An arginine on a loop of the target offers a binder two kinds of grip: a backbone to pair with and a positive charge for salt bridges. Beyond it lie exposed strand edges and a hydrophobic surface rich in phenylalanine. The target is a bacterial protein containing the C-terminal domain of the capsular polysaccharide assembling protein CapF, and the starting design is an 80-residue minibinder.

Target: MSEVEFLDISGETREDPRGFVFFPWQEGVQEPQDLLRTFHLVSIAPGQVRGNHLHPGHRECLFPFHGAGVLIWETPTGEAQERLLTGKRTLVRIPPGIAHALKNPGPEILYVLAWRERAGDSSAPETVPHPLGGGD

Starting design: MKKVTFDVVAYLNDEPGKLRIVVMEREVPEDATEEELEELKKEVARELKEDGFTPLNMIAVPNDAEEDQEIKGEPVEVEQ

A model of the two together, with the target as the first chain:
């Protein structure tokens, strides 16, 4: 059963006054073109929710690096799950086909680095809307 | 002054094929122009090259962004 993964990469992080460096790909990236094509930042205002989708042919990786986030997802049986992302340097990996959304509980803007990795048949739509219900 | 965050996909020249993300911050005047921000992106790329990295892709994010948005990374030009 494919599950959402939460990886603590704090041991793979180096900080100095300029910023920090981290290694989310401890093993080499086989096809960096998909990573580079999909590399982006998502910003989410306090109290807002983004996502509400799934990716049938891609694994999605999320790295929150400023602010706090709540990941909301559905299990393959349709059961809703959520998890507060409170640790610094947590990498989230979402399997293909798992519907998810990201909520900013506030009070700061939430910044998340995101990219996708191919995980099978490329003929599927890259992103499929899937509402999860958003706010409390 | 405001902060701008740079999220850079790069590799160390001694370990090609092992990609890393480098997050760096700089301060700029509140009224910095687009041209000044583009020059700062070039400066960040140059600094990384001096540190032994080859940058591949970069996002520049002003830390005063308050809206929901999505910002795609842009390729870093390779100088010959």

All structures and binding outcomes here are computed estimates, and none has been measured.

The binder's second strand pairs with that arginine, target Arg18, and with target Phe20 and Phe22. Its fourth strand and the adjoining loop pair with target Phe39, Leu41 and Ser43. Each candidate is made from, and compared with, the best design so far, called the parent.

## Candidate 1: I21M, V23K, V61W

Binder Ile21 pairs with target Phe22 and nestles among hydrophobic side chains, including target Pro24 and Trp115. Binder Val23 pairs with target Phe20, and binder Val61 rests against target Leu41 and Tyr111. Taken together, the mutations appear to disfavor predicted binding strongly.

The variant cannot be placed reliably on the target. Losing β-branched strand residues, setting a charge beside a phenylalanine or adding a bulky ring could each be responsible.

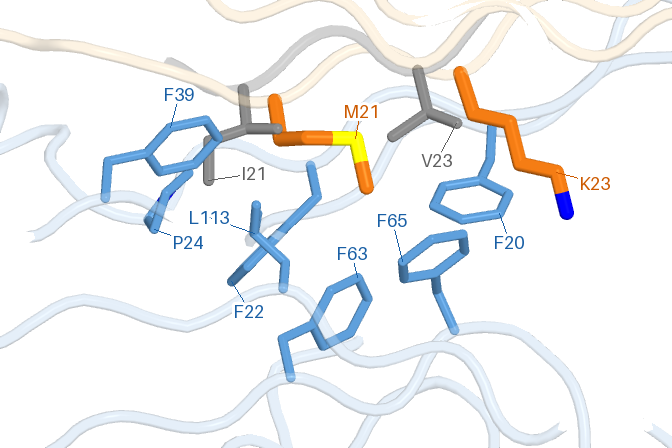
I21M and V23K, with old side chains in gray, new ones in orange, and target residues including Phe20, Phe22 and Pro24 in blue. These views use one predicted model apiece and draw its polar contacts as dashes; the discussion ignores those that don't recur across predictions.

## Candidate 2: E25M

Binder Glu25 pairs, backbone to backbone, with target Arg18. The E25M variant's predicted affinity is maintained, and the parent stays. Methionine makes the same hydrogen bond, suggesting that the main chain matters more here than the charge.

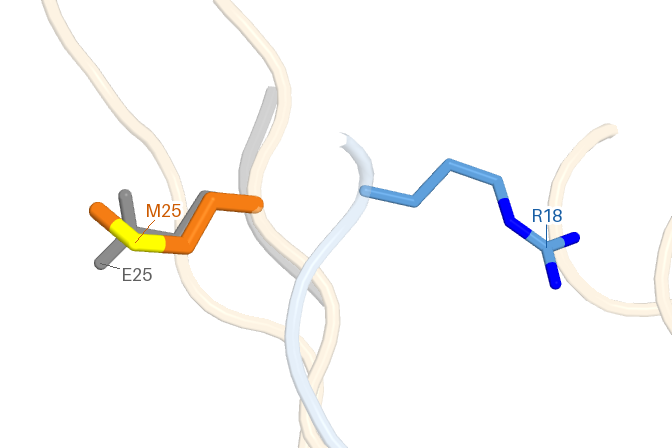
E25M beside target Arg18.

## Candidate 3: R20W, A32I, N63R

Binder Arg20 lies against target Val21 and Phe23, binder Asn63 grazes target Tyr111, and binder Ala32 makes no lasting contact. For this variant, the modelled interface binds better, and it becomes the parent.

Trp20 keeps the old contacts and adds target Phe22, while Arg63 hydrogen-bonds to target His66 and leans on it and target Tyr111. A broad indole plausibly suits this aromatic surface, and arginine reaches farther than asparagine, but the gain cannot be assigned to any one mutation.

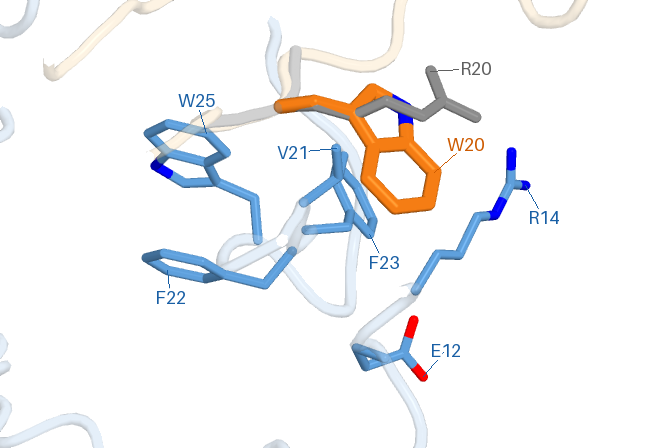
R20W with target Arg14, Val21, Phe22 and Phe23.

## Candidate 4: M24R

Binder Met24 rests against target Arg18. With M24R, the binder's predicted hold is looser, so methionine stays. The new arginine still touches target Arg18, but brings like charges together, and their repulsion is the likely cost.

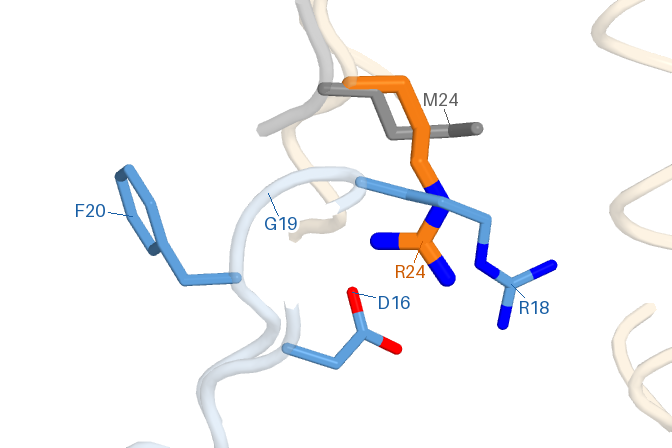
M24R near target Asp16, Arg18 and Phe20.

## Candidate 5: Y11S

Binder Tyr11 only brushes target Pro32. Y11S neither helps nor hurts computed binding and is not kept. Serine makes no persistent contact, so the ring probably contributes little to the interface.

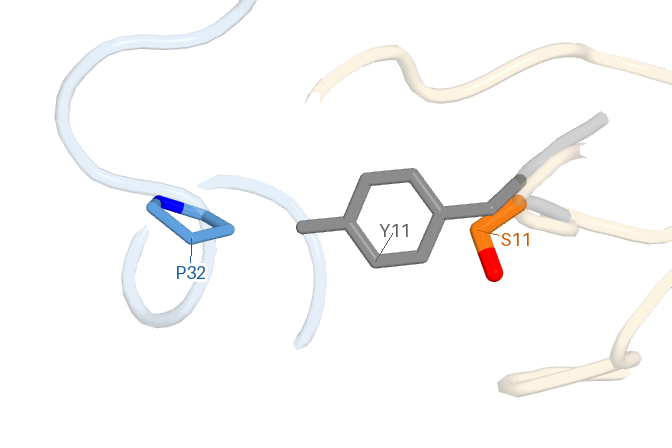
Y11S near target Pro32.

## Candidate 6: E15Q, D51L, Q69W

Binder Glu15 has no regular target partner, binder Asp51 forms a salt bridge with target Arg18, and binder Gln69 bonds through its backbone to target Ser43. As a group, these mutations are predicted to disfavor binding greatly.

No dependable complex emerges. Leucine cannot make the salt bridge, and tryptophan may crowd the strand pairing, but these explanations cannot be separated.

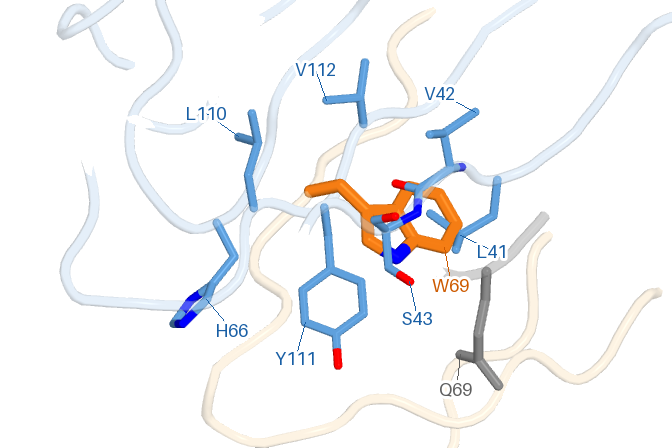
Q69W laid onto the parent's pose, near target Leu41, Ser43, His66 and Tyr111.

## Candidate 7: V22L, R63A, E67R

Binder Val22 touches target Val21, binder Arg63 engages target His66 and Tyr111, and the backbone of binder Glu67 bonds to target Ser43. The variant's predicted affinity decreases.

Leu22 and Arg67 preserve the old contacts, whereas Ala63 loses target His66 and hardly reaches target Tyr111. That loss is a plausible cause, although binder Phe53 also leaves target Val21, perhaps displaced by the larger leucine.

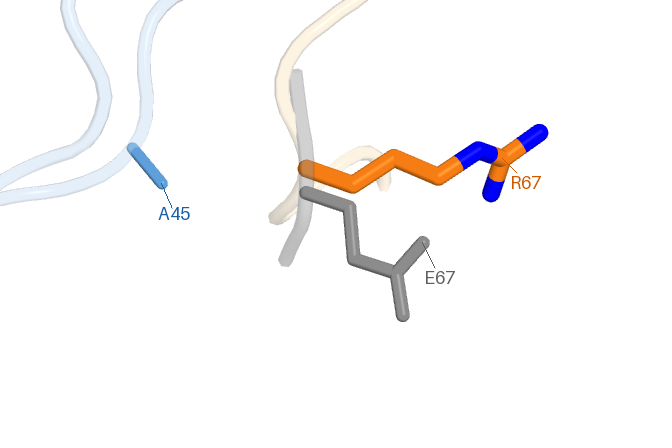
E67R beside target Ala45.

## Candidate 8: Q69R

Binder Gln69 holds target Ser43 through its main chain. For Q69R, the modelled interface binds no differently, and the parent stands. Arginine retains those hydrogen bonds, which probably explains the tolerance.

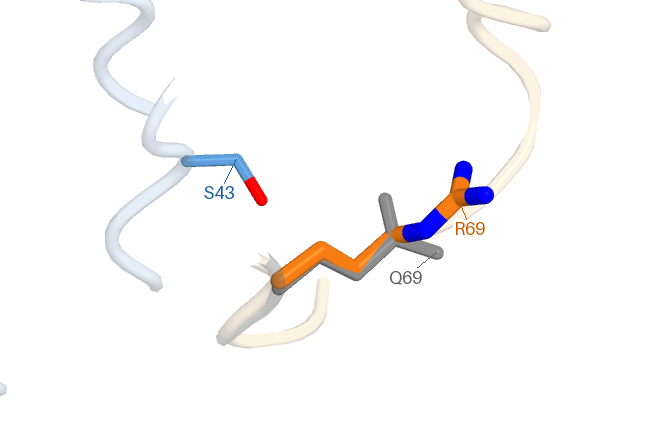
Q69R beside target Ser43.

## Candidate 9: D7F, W20P, K72E

Binder Asp7 sits against target Phe39, Phe65 and Leu113. Binder Trp20 covers target Val21 through Phe23, and binder Lys72 skims target Arg37, Phe39 and His40. With these mutations, the predicted hold is looser.

Phe7 adds target Leu41, but Pro20 keeps only target Phe23, and Glu72 remains peripheral. Proline has little surface and fits strands poorly, so it may mask any benefit at position 7.

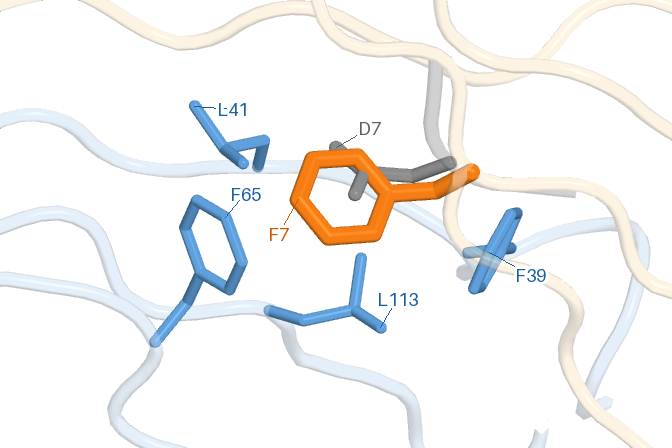
D7F among target Phe39, Leu41, Phe65 and Leu113.

## Candidate 10: D7A

Binder Asp7, against target Phe39, Phe65 and Leu113, now changes alone. D7A helps computed binding and is carried forward.

Alanine still touches target Phe39 and Leu113, though no longer target Phe65, and binder Ile21 gains contact with target Phe39. Burying a carboxylate among nonpolar groups strips away its water without compensation, so removing it probably outweighs the lost packing.

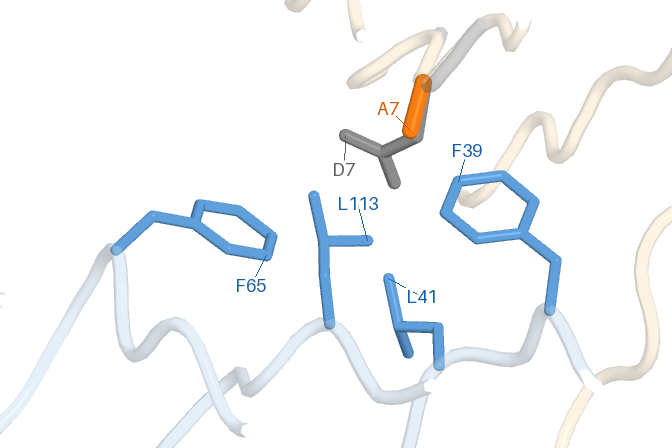
D7A among target Phe39, Leu41, Phe65 and Leu113.

## Candidate 11: E67Y

Binder Glu67, in a loop, bonds through its backbone to target Ser43. Taken on its own, E67Y appears binding-neutral in the prediction and is not adopted. Tyrosine keeps the bond, which seems to need no particular side chain.

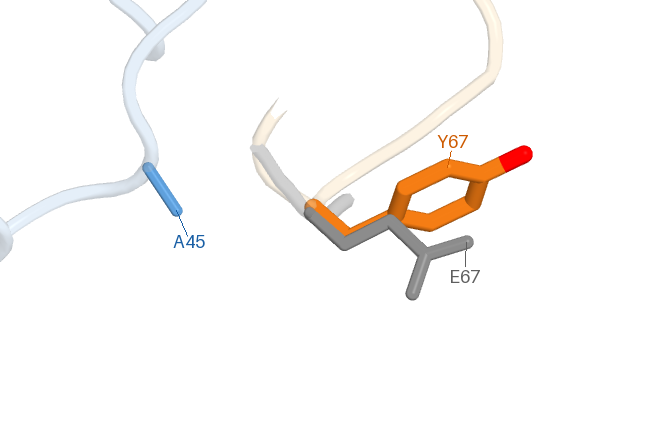
E67Y beside target Ala45.

## Candidate 12: N13K, A65K, I71L

Binder Asn13 has no lasting target contact, binder Ala65 grazes target Ser43, Ile109 and Tyr111, and binder Ile71 pairs with the backbone of target Leu41. The variant's predicted affinity increases, making it the parent.

Leu71 keeps the pairing, Lys13 finds no steady partner, and Lys65 only brushes target Ile109 and Tyr111. These contacts do not explain the gain.

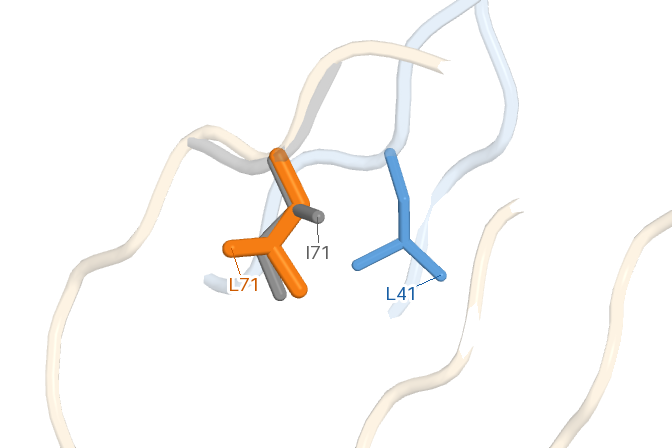
I71L beside target Leu41.

## Candidate 13: Q69M

Binder Gln69 still pairs with target Ser43. With Q69M, the interface is expected to bind no differently, so glutamine remains. Methionine preserves the backbone bonds, as arginine does. Flexible side chains seem interchangeable here, though that need not extend to tryptophan.

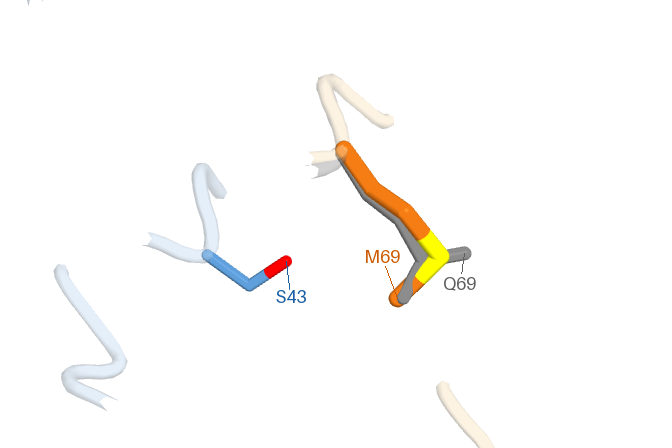
Q69M beside target Ser43.

## Candidate 14: K49M, E66K, L71I

Binder Lys49, on the helix, has no stable target contact. Binder Glu66 skims target Ala45, Pro46 and Ile109, and binder Leu71 pairs with target Leu41. The variant's predicted hold is neither tighter nor looser, and the parent is retained.

Met49 and Lys66 contribute little contact, and Ile71 keeps the pairing. Restoring isoleucine at no evident cost cautions against crediting leucine alone for candidate 12.

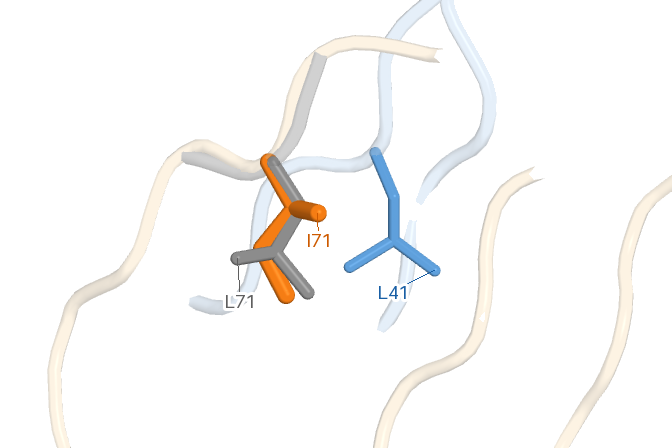
L71I beside target Leu41.

## Candidate 15: I21P, L56F, R63I

Binder Ile21 pairs with target Phe22 and fits against it and target Pro24, Phe39 and Trp115. Binder Leu56 touches target Leu36, and binder Arg63 bonds to target His66. The mutations hurt computed binding severely.

No trustworthy placement is found. Proline lacks the amide hydrogen used in strand pairing, making I21P a natural suspect. However, Ile63 cannot make arginine's hydrogen bond, and Phe56 may be too large.

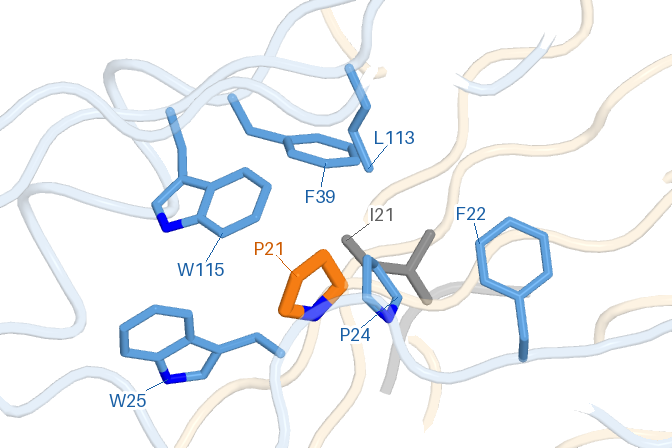
I21P among target Phe22, Pro24, Phe39 and Trp115.

## Candidate 16: L71A

Binder Leu71 pairs with target Leu41 through the main chain. Taken on its own, L71A appears to disfavor predicted binding.

The pairing survives, so the contacts do not account for the loss. A larger aliphatic side chain, whether leucine or isoleucine, may help hold the fourth strand in place.

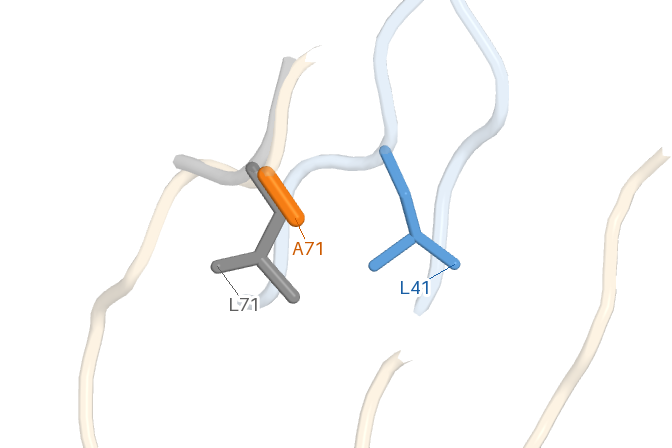
L71A beside target Leu41.

## Candidate 17: E70R

Binder Glu70 lies against target His40 and forms a salt bridge with target Arg50. The E70R variant's predicted affinity is maintained, and the parent stays.

Arg70 comes near the like charges of target Arg50 and Arg116, but keeps target His40 and adds target Val42, while binder Gln69 gains a hydrogen bond to target Ser43. These gains may offset the repulsion, or the salt bridge may be worth little.

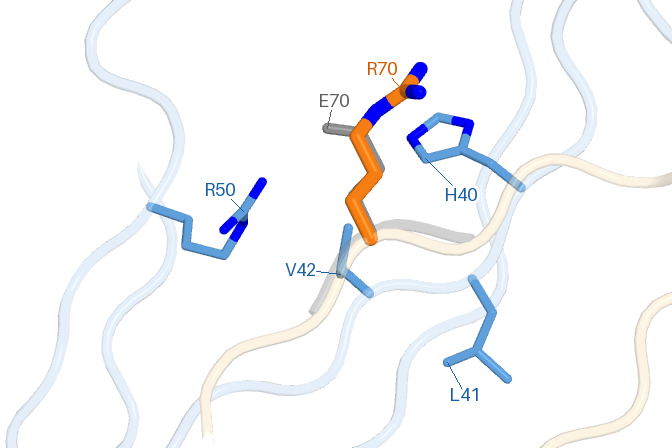
E70R with target His40, Leu41, Val42 and Arg50.

## The resulting design

The best design overall is candidate 12, which carries D7A, N13K, R20W, A32I, N63R, A65K and I71L. It is predicted to bind far better than the starting design, with a confidently modelled interface.

Final design: MKKVTFAVVAYLKDEPGKLWIVVMEREVPEDITEEELEELKKEVARELKEDGFTPLNMIAVPRDKEEDQELKGEPVEVEQ

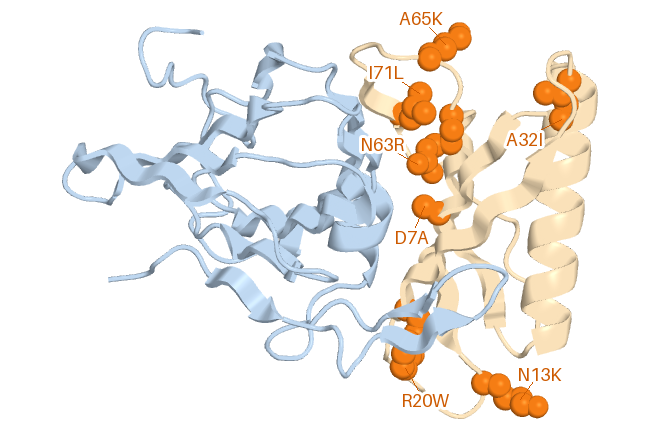
The final complex, with the target in pale blue, the binder in pale orange and side chains that differ from the start as orange spheres.

## What the target asks of a binder

The predictions favor a binder that pairs with both strand edges: binder positions 21, 23 and 25 with target Phe22, Phe20 and Arg18, and positions 69, 71 and 73 with target Ser43, Leu41 and Phe39. Where the backbone makes the contact, as at binder positions 25, 67 and 69, side chains have some freedom. Position 71 is an exception, preferring leucine or isoleucine to alanine.

Against the hydrophobic surface, the favored binder has a small, uncharged residue at 7 and keeps aliphatic side chains at 21, 23 and 61. It also has tryptophan at 20, across target Val21 through Phe23, and arginine at 63, reaching target His66. Of these, only position 7 is tested alone. Around target Arg18, it keeps a neutral Met24 and the acidic Glu47 and Asp51, whereas its salt bridge to target Arg50 appears dispensable.

The predictions argue against a carboxylate at binder position 7 and a positive charge at 24. Less certainly, since the evidence comes from combined mutations, they argue against proline in the second strand, a short or nonpolar residue at 63, and tryptophan at 61 or 69.